Engineer: This site is a chemical mix: aromatic rings that favor greasy or flat partners, set among lysines and arginines that favor acids, with strands and loops whose backbone can also hydrogen-bond. A small binder has to satisfy all three. The target is a toxin-antitoxin system protein from Candidatus Yanofskybacteria, perhaps one domain of it.
Target sequence: MNKDFNKWHDKKANLHDRGSRVFFHEREVWWCSLGLNIGFEQDGKGFNFARPVLVFKKFNNETFWAIPLTTKVKTGKYWFPVNLEDGVKRTAVLSQLRLADAKRLYQKIGVLDEGQYQKLTEAFIKLCRVK
The binder is a 94-residue minibinder.
Starting design: QEEEKKWKETLKKKDKDGKEVDVPLKATIKNGEEITFDFDKKHVKDGILGPEDVMDAGKKFAKEFGLDENKVVRKGLIALEKMLDEIDDEEEEQ

This is the structural model for those sequences.
């Protein structure tokens, strides 16, 4: 099915014009307006072009690195299992990390516990190793 | 016997072009405990139905049946999340 990039473009402009950002913290999981992107890059769906993401690294009150989550079980070096307190099994898609502005965030889902977050971080560091 | 209570609301939404679209949302509570949501995949796929709509419907459903609002909304958003993943699977298999 073709992507309606014009509809996303309008939504993106509205997001840019928002006057405020939610307060957010590392390890939190949020619905995030990822929009429509290119090829196999992760898209968002629905009216807000959104998908759950992990706030992987917070740089300031404006920007962070987002890692998208899926409820599908996937295995391999690009995927890391995460569990929140809602009992839903999820997989973090490490290869789809992207920079995002908190204006894209609008609904908190939960928080990834520190133990899982540390293990996920180590898995990501392994992906970054050249050897 | 099982006790099942059903709730339905039809949202009046407008697409980007200003056309009215009727969006039915259904919810069920079974034996006072098991909460399920039912909404049409096509409205999610077309971008008409999103998380804010599911949240608002969940609050109304919770209020009408005296349910925990946070629990109901969470269940609705989980149902939406799983449907998004199903849509992705279908697009990959085409």

Analyst: Structures and binding outcomes here are all computed; none has been measured. The starting design has no predicted pose reliable enough to read contacts from. On the target, the rings are W31, F47, F49 and Y106, and the basic residues include K7, K45, R51, K72, K74 and R90.

Engineer: Start with P51D/L80R, one substitution in the binder's helix 2 and one in helix 3. How does predicted affinity change?

Analyst: Predicted affinity falls, so the starting design stays the reference. Neither the old nor the new side chains have a dependable modelled position, so the contacts can't explain the drop. With two substitutions together, neither can be singled out.

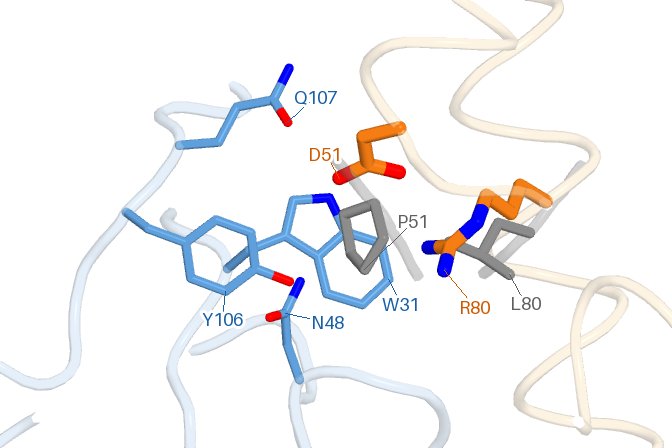
P51D/L80R, with the old side chains gray, the new ones orange and target residues W31, N48, Y106 and Q107 blue. These views use one predicted model apiece and draw its polar contacts as dashes; the description keeps to bonds found in a majority of the models.

Engineer: Now G47Y, in a binder loop. Is the binder predicted to bind better or worse than the best design so far?

Analyst: Better, by prediction, and G47Y is carried forward. There is no reliable earlier contact to compare, but Y47 now packs against the target's D4, K7, L36, G46 and F49, and its backbone hydrogen-bonds to K7. A likely reason is that glycine has no side chain to offer, while tyrosine brings a broad aromatic ring to a partly greasy patch.

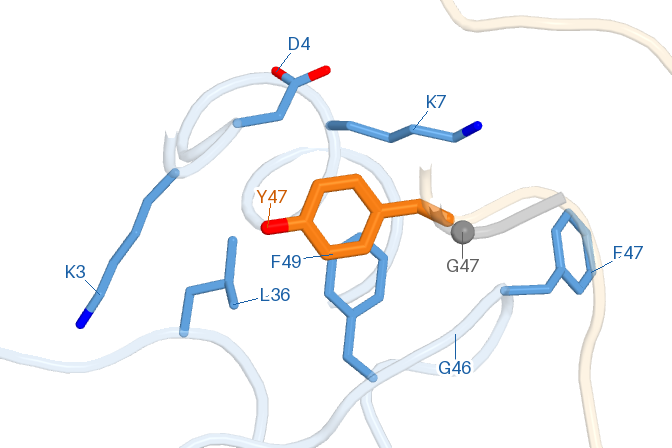
G47Y, with target residues K3, D4, K7, L36, G46, F47 and F49.

Engineer: Compare the E81A variant with the best design so far. Position 81 is in helix 3. Which is predicted to bind more tightly?

Analyst: The reference, by a large margin, so E81 stays. E81 packs against the target's W31, P52, T71 and R90 and forms a salt bridge with R90. With alanine, the model no longer gives a dependable pose. Alanine is small and uncharged, so it can't pair with R90, which probably accounts for much of the loss.

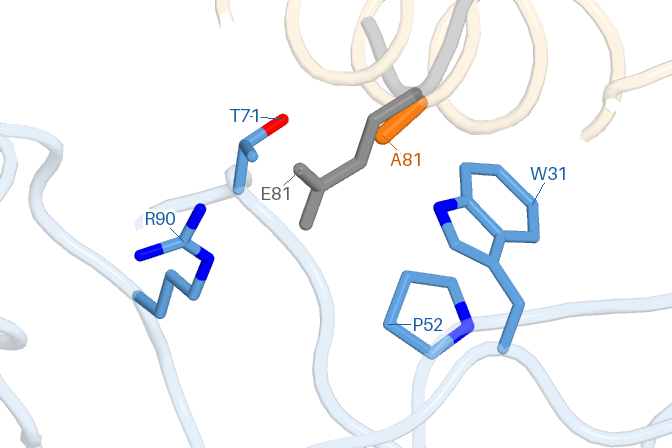
E81A, with target residues W31, P52, T71 and R90.

Engineer: My supervisor wants this one checked: is Y47G/L77I a better binder than the best design so far? It puts glycine back in the loop and changes a helix 3 leucine.

Analyst: No, it's predicted to be a much poorer binder, and it is dropped. Y47 gives up its packing on D4, K7, L36, G46 and F49 and its backbone hydrogen bond to K7. L77 had only marginal contact with W31 and Q107. The variant has no reliable pose. Losing the tyrosine ring fits the earlier gain from G47Y, but the share due to L77I is unknown.

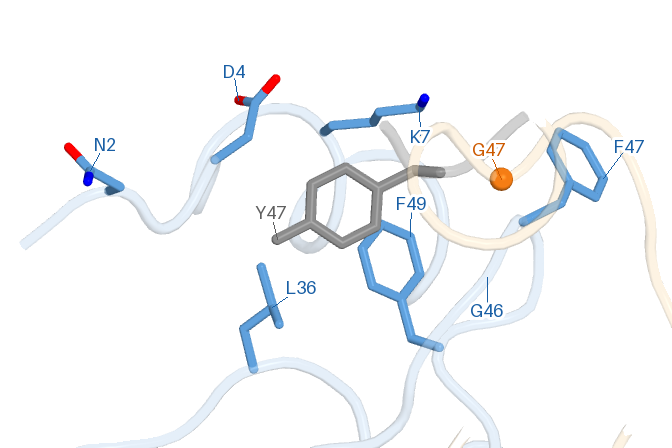
Y47G from the Y47G/L77I variant, with target residues N2, D4, K7, L36, G46, F47 and F49.

Engineer: Will the target be bound less tightly after D88E, in helix 3? The charge is unchanged.

Analyst: Yes, less tightly, according to the prediction, so D88 remains. D88 forms salt bridges with the target's K45 and R51, and the glutamate version has no trustworthy pose. Since both residues are acids, the extra length of glutamate is the likelier problem.

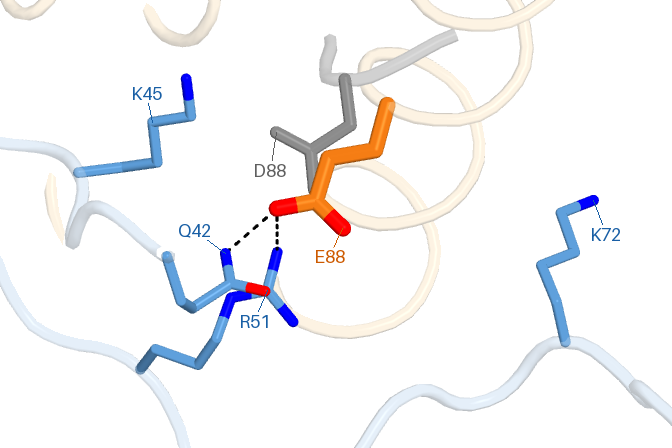
D88E, with target residues Q42, K45, R51 and K72.

Engineer: Next, L84Q, also in helix 3. What happens to predicted affinity when a greasy side chain becomes a polar one?

Analyst: Predicted affinity rises, and Q84 joins the best design so far. L84 packs on the target's W31 and K45. Q84 keeps both contacts and adds a side-chain hydrogen bond to the backbone of A50, although nearby D85 loses its packing on T71. The amide of glutamine can hydrogen-bond where leucine can't, which may explain the gain.

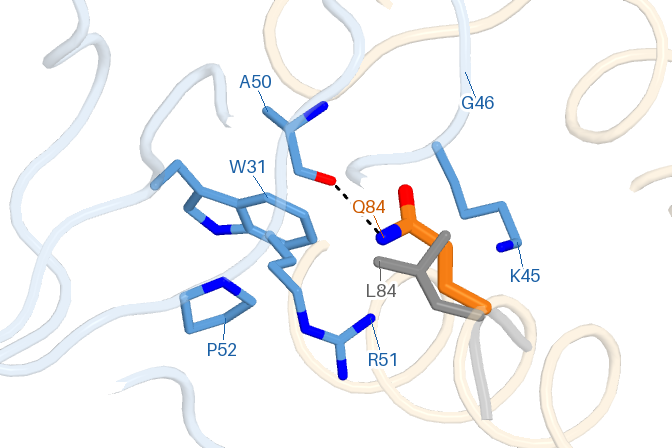
L84Q, with target residues W31, K45, G46, A50, R51 and P52.

Engineer: P51M/D89E pairs a helix 2 substitution with one in helix 3. Does it leave the binder better or worse?

Analyst: Better, and by a wide predicted margin, so both substitutions are kept. P51 packs only on W31; M51 packs on W31 and Y106, and its backbone hydrogen-bonds to N48. E89 keeps the packing and salt bridge that D89 has with K72. Elsewhere, D88 gains a hydrogen bond to Q42 and E92 a salt bridge with K74, while M55 loses its packing on Q107. Methionine's long, greasy side chain plausibly suits the two rings, but the pair was not separated.

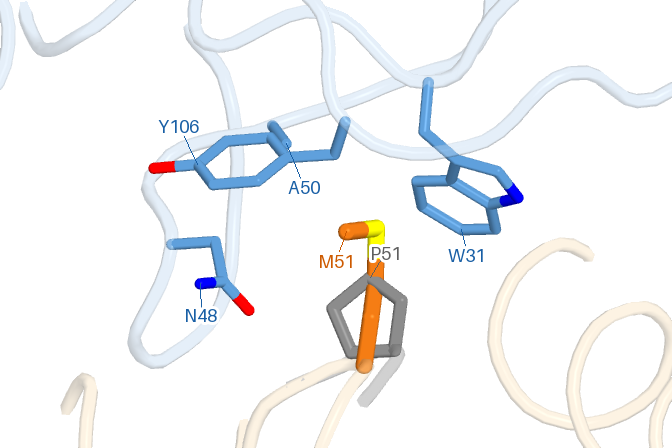
P51M from the P51M/D89E variant, with target residues W31, N48, A50 and Y106.

Engineer: Which is predicted to bind more tightly, the E81V/E91Q variant or the best design so far? Both positions are in helix 3.

Analyst: The best design so far, by far, and it stands. E81 packs on W31, P52 and T71 and pairs with R90, while E91 forms a salt bridge with the target's K45. The variant has no dependable pose of its own. Both substitutions remove a negative charge facing a basic residue, a likely cost. E81A alone was also strongly unfavorable, but the effect of E91Q remains unisolated.

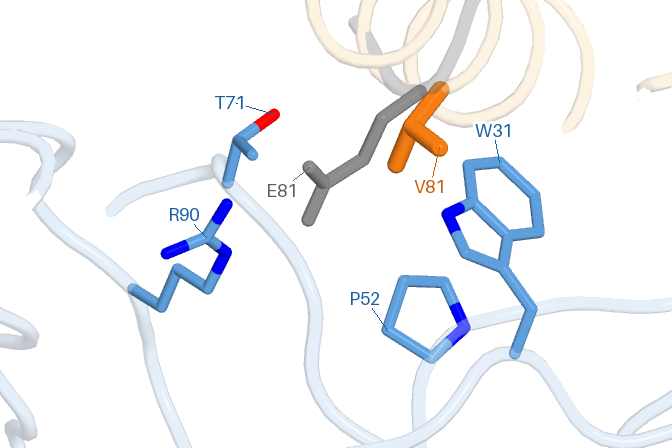
E81V from the E81V/E91Q variant, laid onto the earlier design's pose, with target residues W31, P52, T71 and R90.

Engineer: Is L77M/I87W, again in helix 3, predicted to be a better binder than the best design so far?

Analyst: No, a poorer one, so L77 and I87 stay. M77 packs on W31, which L77 only grazes, and W87 still packs on the target's K45, as I87 does. M51 also gains packing on N48. The one listed loss is the hydrogen bond from D88 to Q42. That seems a thin explanation, and the contacts don't settle which substitution is at fault.

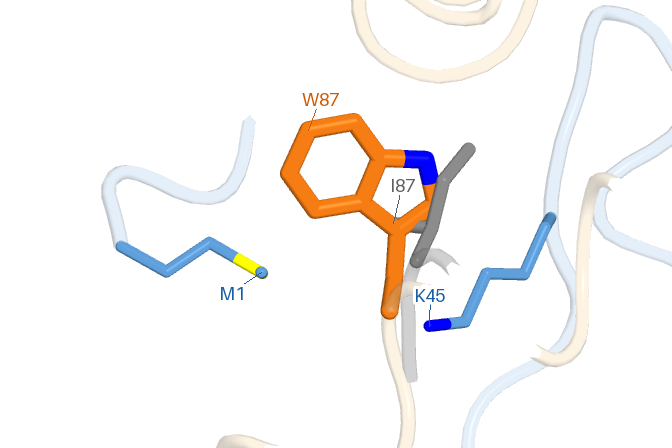
I87W from the L77M/I87W variant, with target residues M1 and K45.

Engineer: Does I78V in helix 3 make the predicted binding weaker?

Analyst: No, it is predicted to be about equally tight, and I78 is retained. I78 packs on the target's D86 and V88; V78 keeps only V88. Valine is slightly smaller but just as greasy, which may be why little changes.

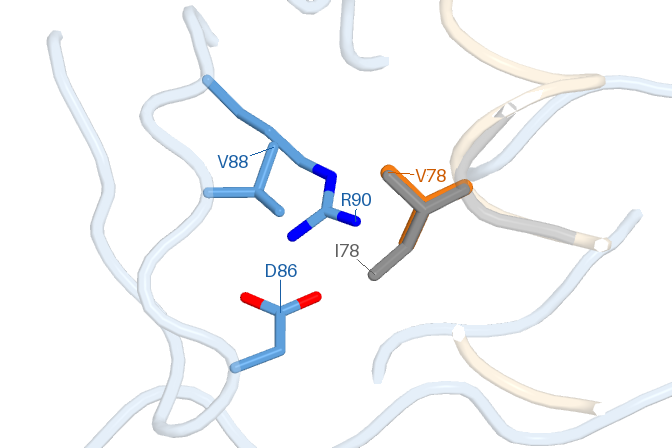
I78V, with target residues D86, V88 and R90.

Engineer: And D85P, in the same helix? What is the predicted change in affinity?

Analyst: A large predicted fall; D85 is kept. D85 has a salt bridge with R51, packs on T70, T71 and K72, and hydrogen-bonds to both the side chain and backbone of T71. P85 only skims the target's K45, and the whole pose shifts. Y47 loses D4 and its backbone bond to K7, and V44 loses its backbone bond with G46, though Y47 and M51 pick up some new packing. Proline has no charge to pair with R51 and tends to disrupt helices, so both effects may contribute.

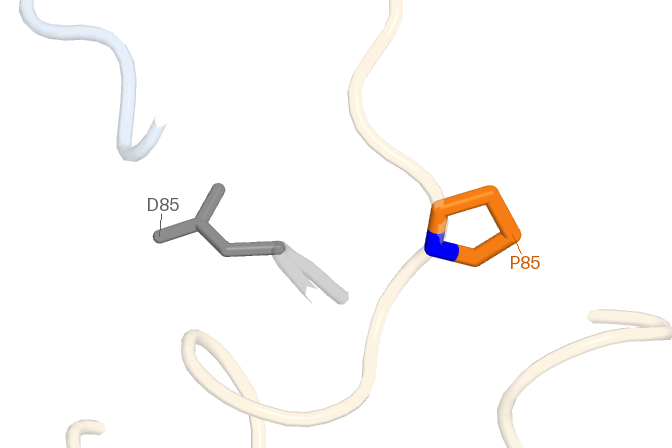
D85P, with the old binder laid onto the new pose and no target residue close enough to be drawn.

Engineer: Tell me whether I48H, in the loop beside Y47, is predicted to help or hurt.

Analyst: It hurts, so I48 stays. I48 makes slight contact with F47. H48 does more locally: it packs on G46, F47 and F49 and shares a backbone-to-backbone hydrogen bond with F47. M55 and L77 also gain packing, on Q107 and W31. But Y47 loses D4 and its backbone bond to K7, and V44 loses its bond with G46. The new local contacts may come at the expense of those neighbors.

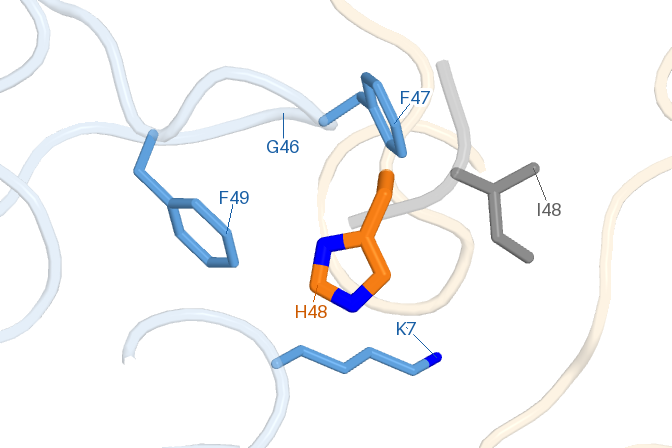
I48H, with target residues K7, G46, F47 and F49.

Engineer: Compare K45I, at the binder's own K45 in helix 1, with the best design so far. Which has the tighter predicted binding?

Analyst: Neither; they look equivalent, and K45 is left in place. The binder's K45 has only a fleeting contact with the target's M1, and I45 has no steady one. D88 also loses its hydrogen bond to Q42. A side chain with so little contact probably has little to lose.

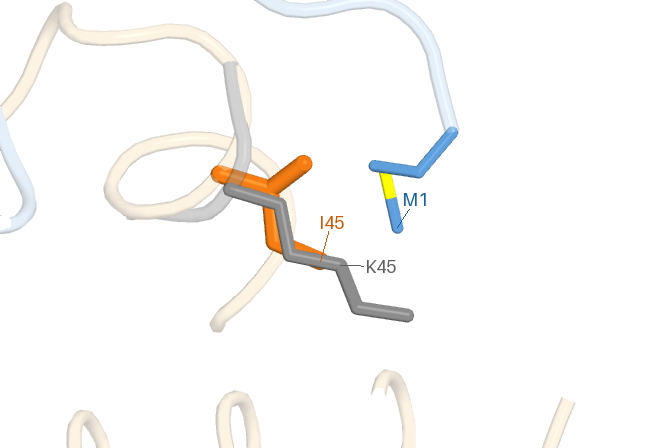
K45I, with target residue M1.

Engineer: Would V44P/E89I be the better binder? It changes helix 1 and helix 3.

Analyst: No, the prediction is far worse, and neither substitution is adopted. V44 shares a backbone-to-backbone hydrogen bond with G46, which P44 lacks. E89 packs on K72 and forms a salt bridge with it; I89 keeps only the packing. Y47 also loses its packing and backbone bond to K7, and Q84 its bond to A50, despite new contacts from Y47 to F47 and M51 to N48. Isoleucine can't replace the lost charge pair, but the two effects can't be separated.

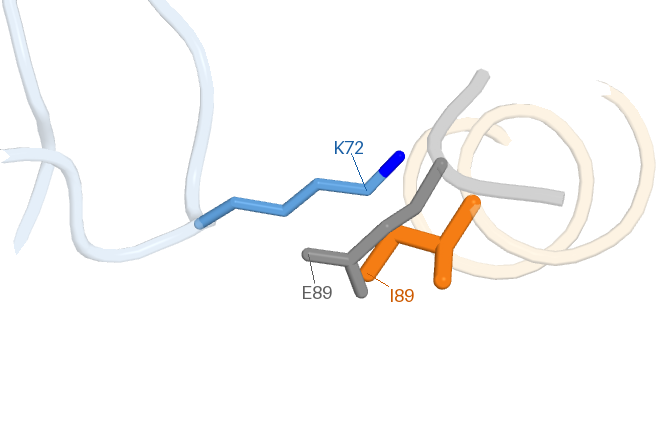
E89I from the V44P/E89I variant, with target residue K72.

Engineer: Will the target be bound less tightly after V72A, a trim to a smaller side chain in helix 3?

Analyst: No, more tightly, by prediction, and A72 is carried forward. Neither V72 nor A72 touches the target steadily. The gains are in helix 2: M51 packs on N48, and E52 packs on Y106 and makes a backbone hydrogen bond to N48. The effect appears indirect, and the contacts don't show how it arises.

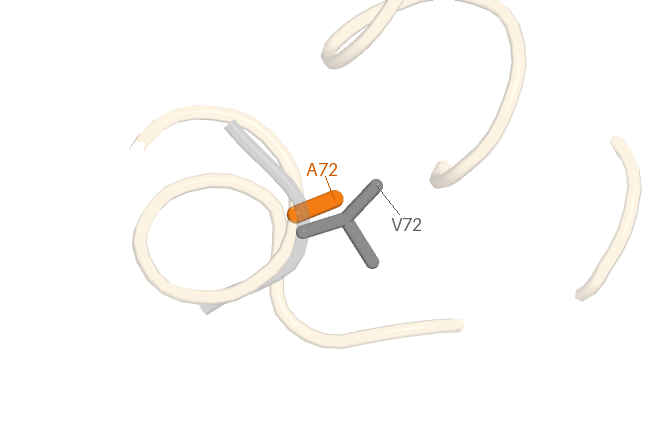
V72A, with no target residue close enough to be drawn.

Engineer: How does E90G, in helix 3, change predicted affinity?

Analyst: It lowers it, so E90 is kept. Position 90 has no steady target contact before or after. Yet E52 loses its backbone bond to N48 and its packing on Y106, and L77 loses its packing on W31. Glycine is flexible and tends to weaken helices, a possible indirect cause.

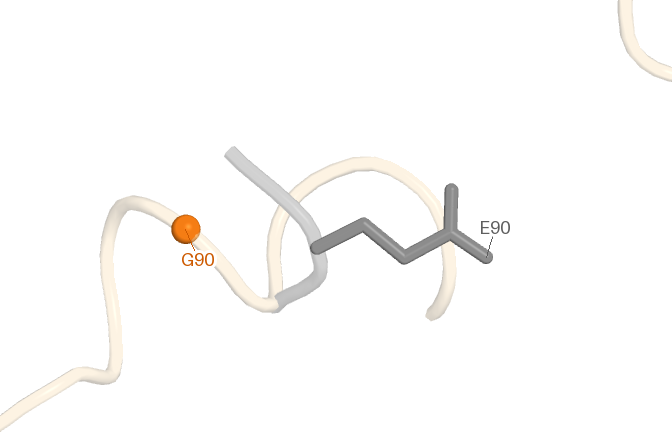
E90G, with the old binder laid onto the new pose and no target residue close enough to be drawn.

Engineer: Then E52Y, in helix 2: is it predicted better or worse than the best design so far?

Analyst: Neither; binding looks about equal, so E52 remains. E52 hydrogen-bonds to N48 through both backbone and side chain and packs on Y106. Y52 keeps the Y106 packing but loses the N48 bonds, while M51 gains packing on Q107. Contact between two aromatic rings may offset the lost polar contacts.

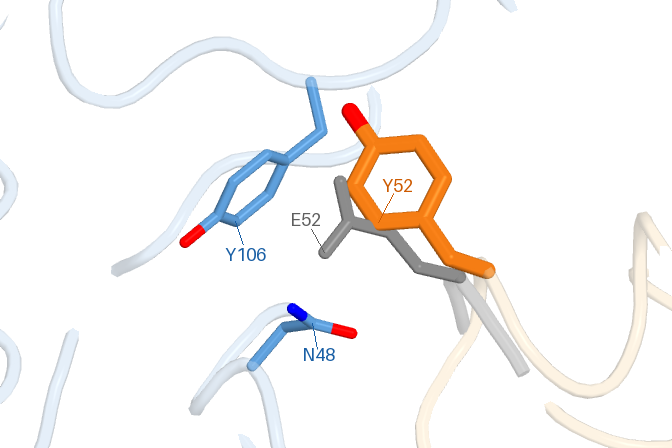
E52Y, with target residues N48 and Y106.

Engineer: So which design comes out on top overall?

Analyst: The one carrying G47Y, P51M, V72A, L84Q and D89E. It is predicted to bind far better than the starting design, with a confidently modelled interface.
Final design: QEEEKKWKETLKKKDKDGKEVDVPLKATIKNGEEITFDFDKKHVKDYILGMEDVMDAGKKFAKEFGLDENKAVRKGLIALEKMQDEIDEEEEEQ

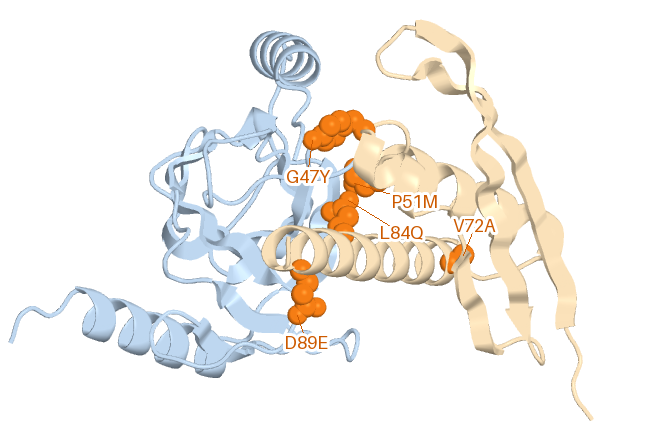
The whole final complex, with the target pale blue, the binder pale orange and side chains that differ from the start shown as orange spheres.

Engineer: What does this target want from a binder?

Analyst: The predictions favor an acidic helix 3 facing the basic residues. E81 pairs with R90, and both alanine and valine there go with large losses, though valine came with E91Q. D85 serves R51 and the threonines, and proline is strongly disfavored. D88 serves K45 and R51, where even glutamate does worse. An acid at 89 suits K72, and one at 91 suits the target's K45, but the evidence for each comes from paired substitutions.

Around the rings, the predictions favor tyrosine at 47 and, less certainly, methionine at 51, which arrived with D89E. Glutamine at 84 does better than leucine by adding a polar contact while keeping W31. Positions 45, 52 and 78 tolerate the changes tried.

What to avoid is removing an acid that faces a lysine or arginine, putting proline in helix 3, or placing glycine at 47 or 90. I48H also warns that new local contacts don't guarantee better predicted binding when neighboring ones are lost.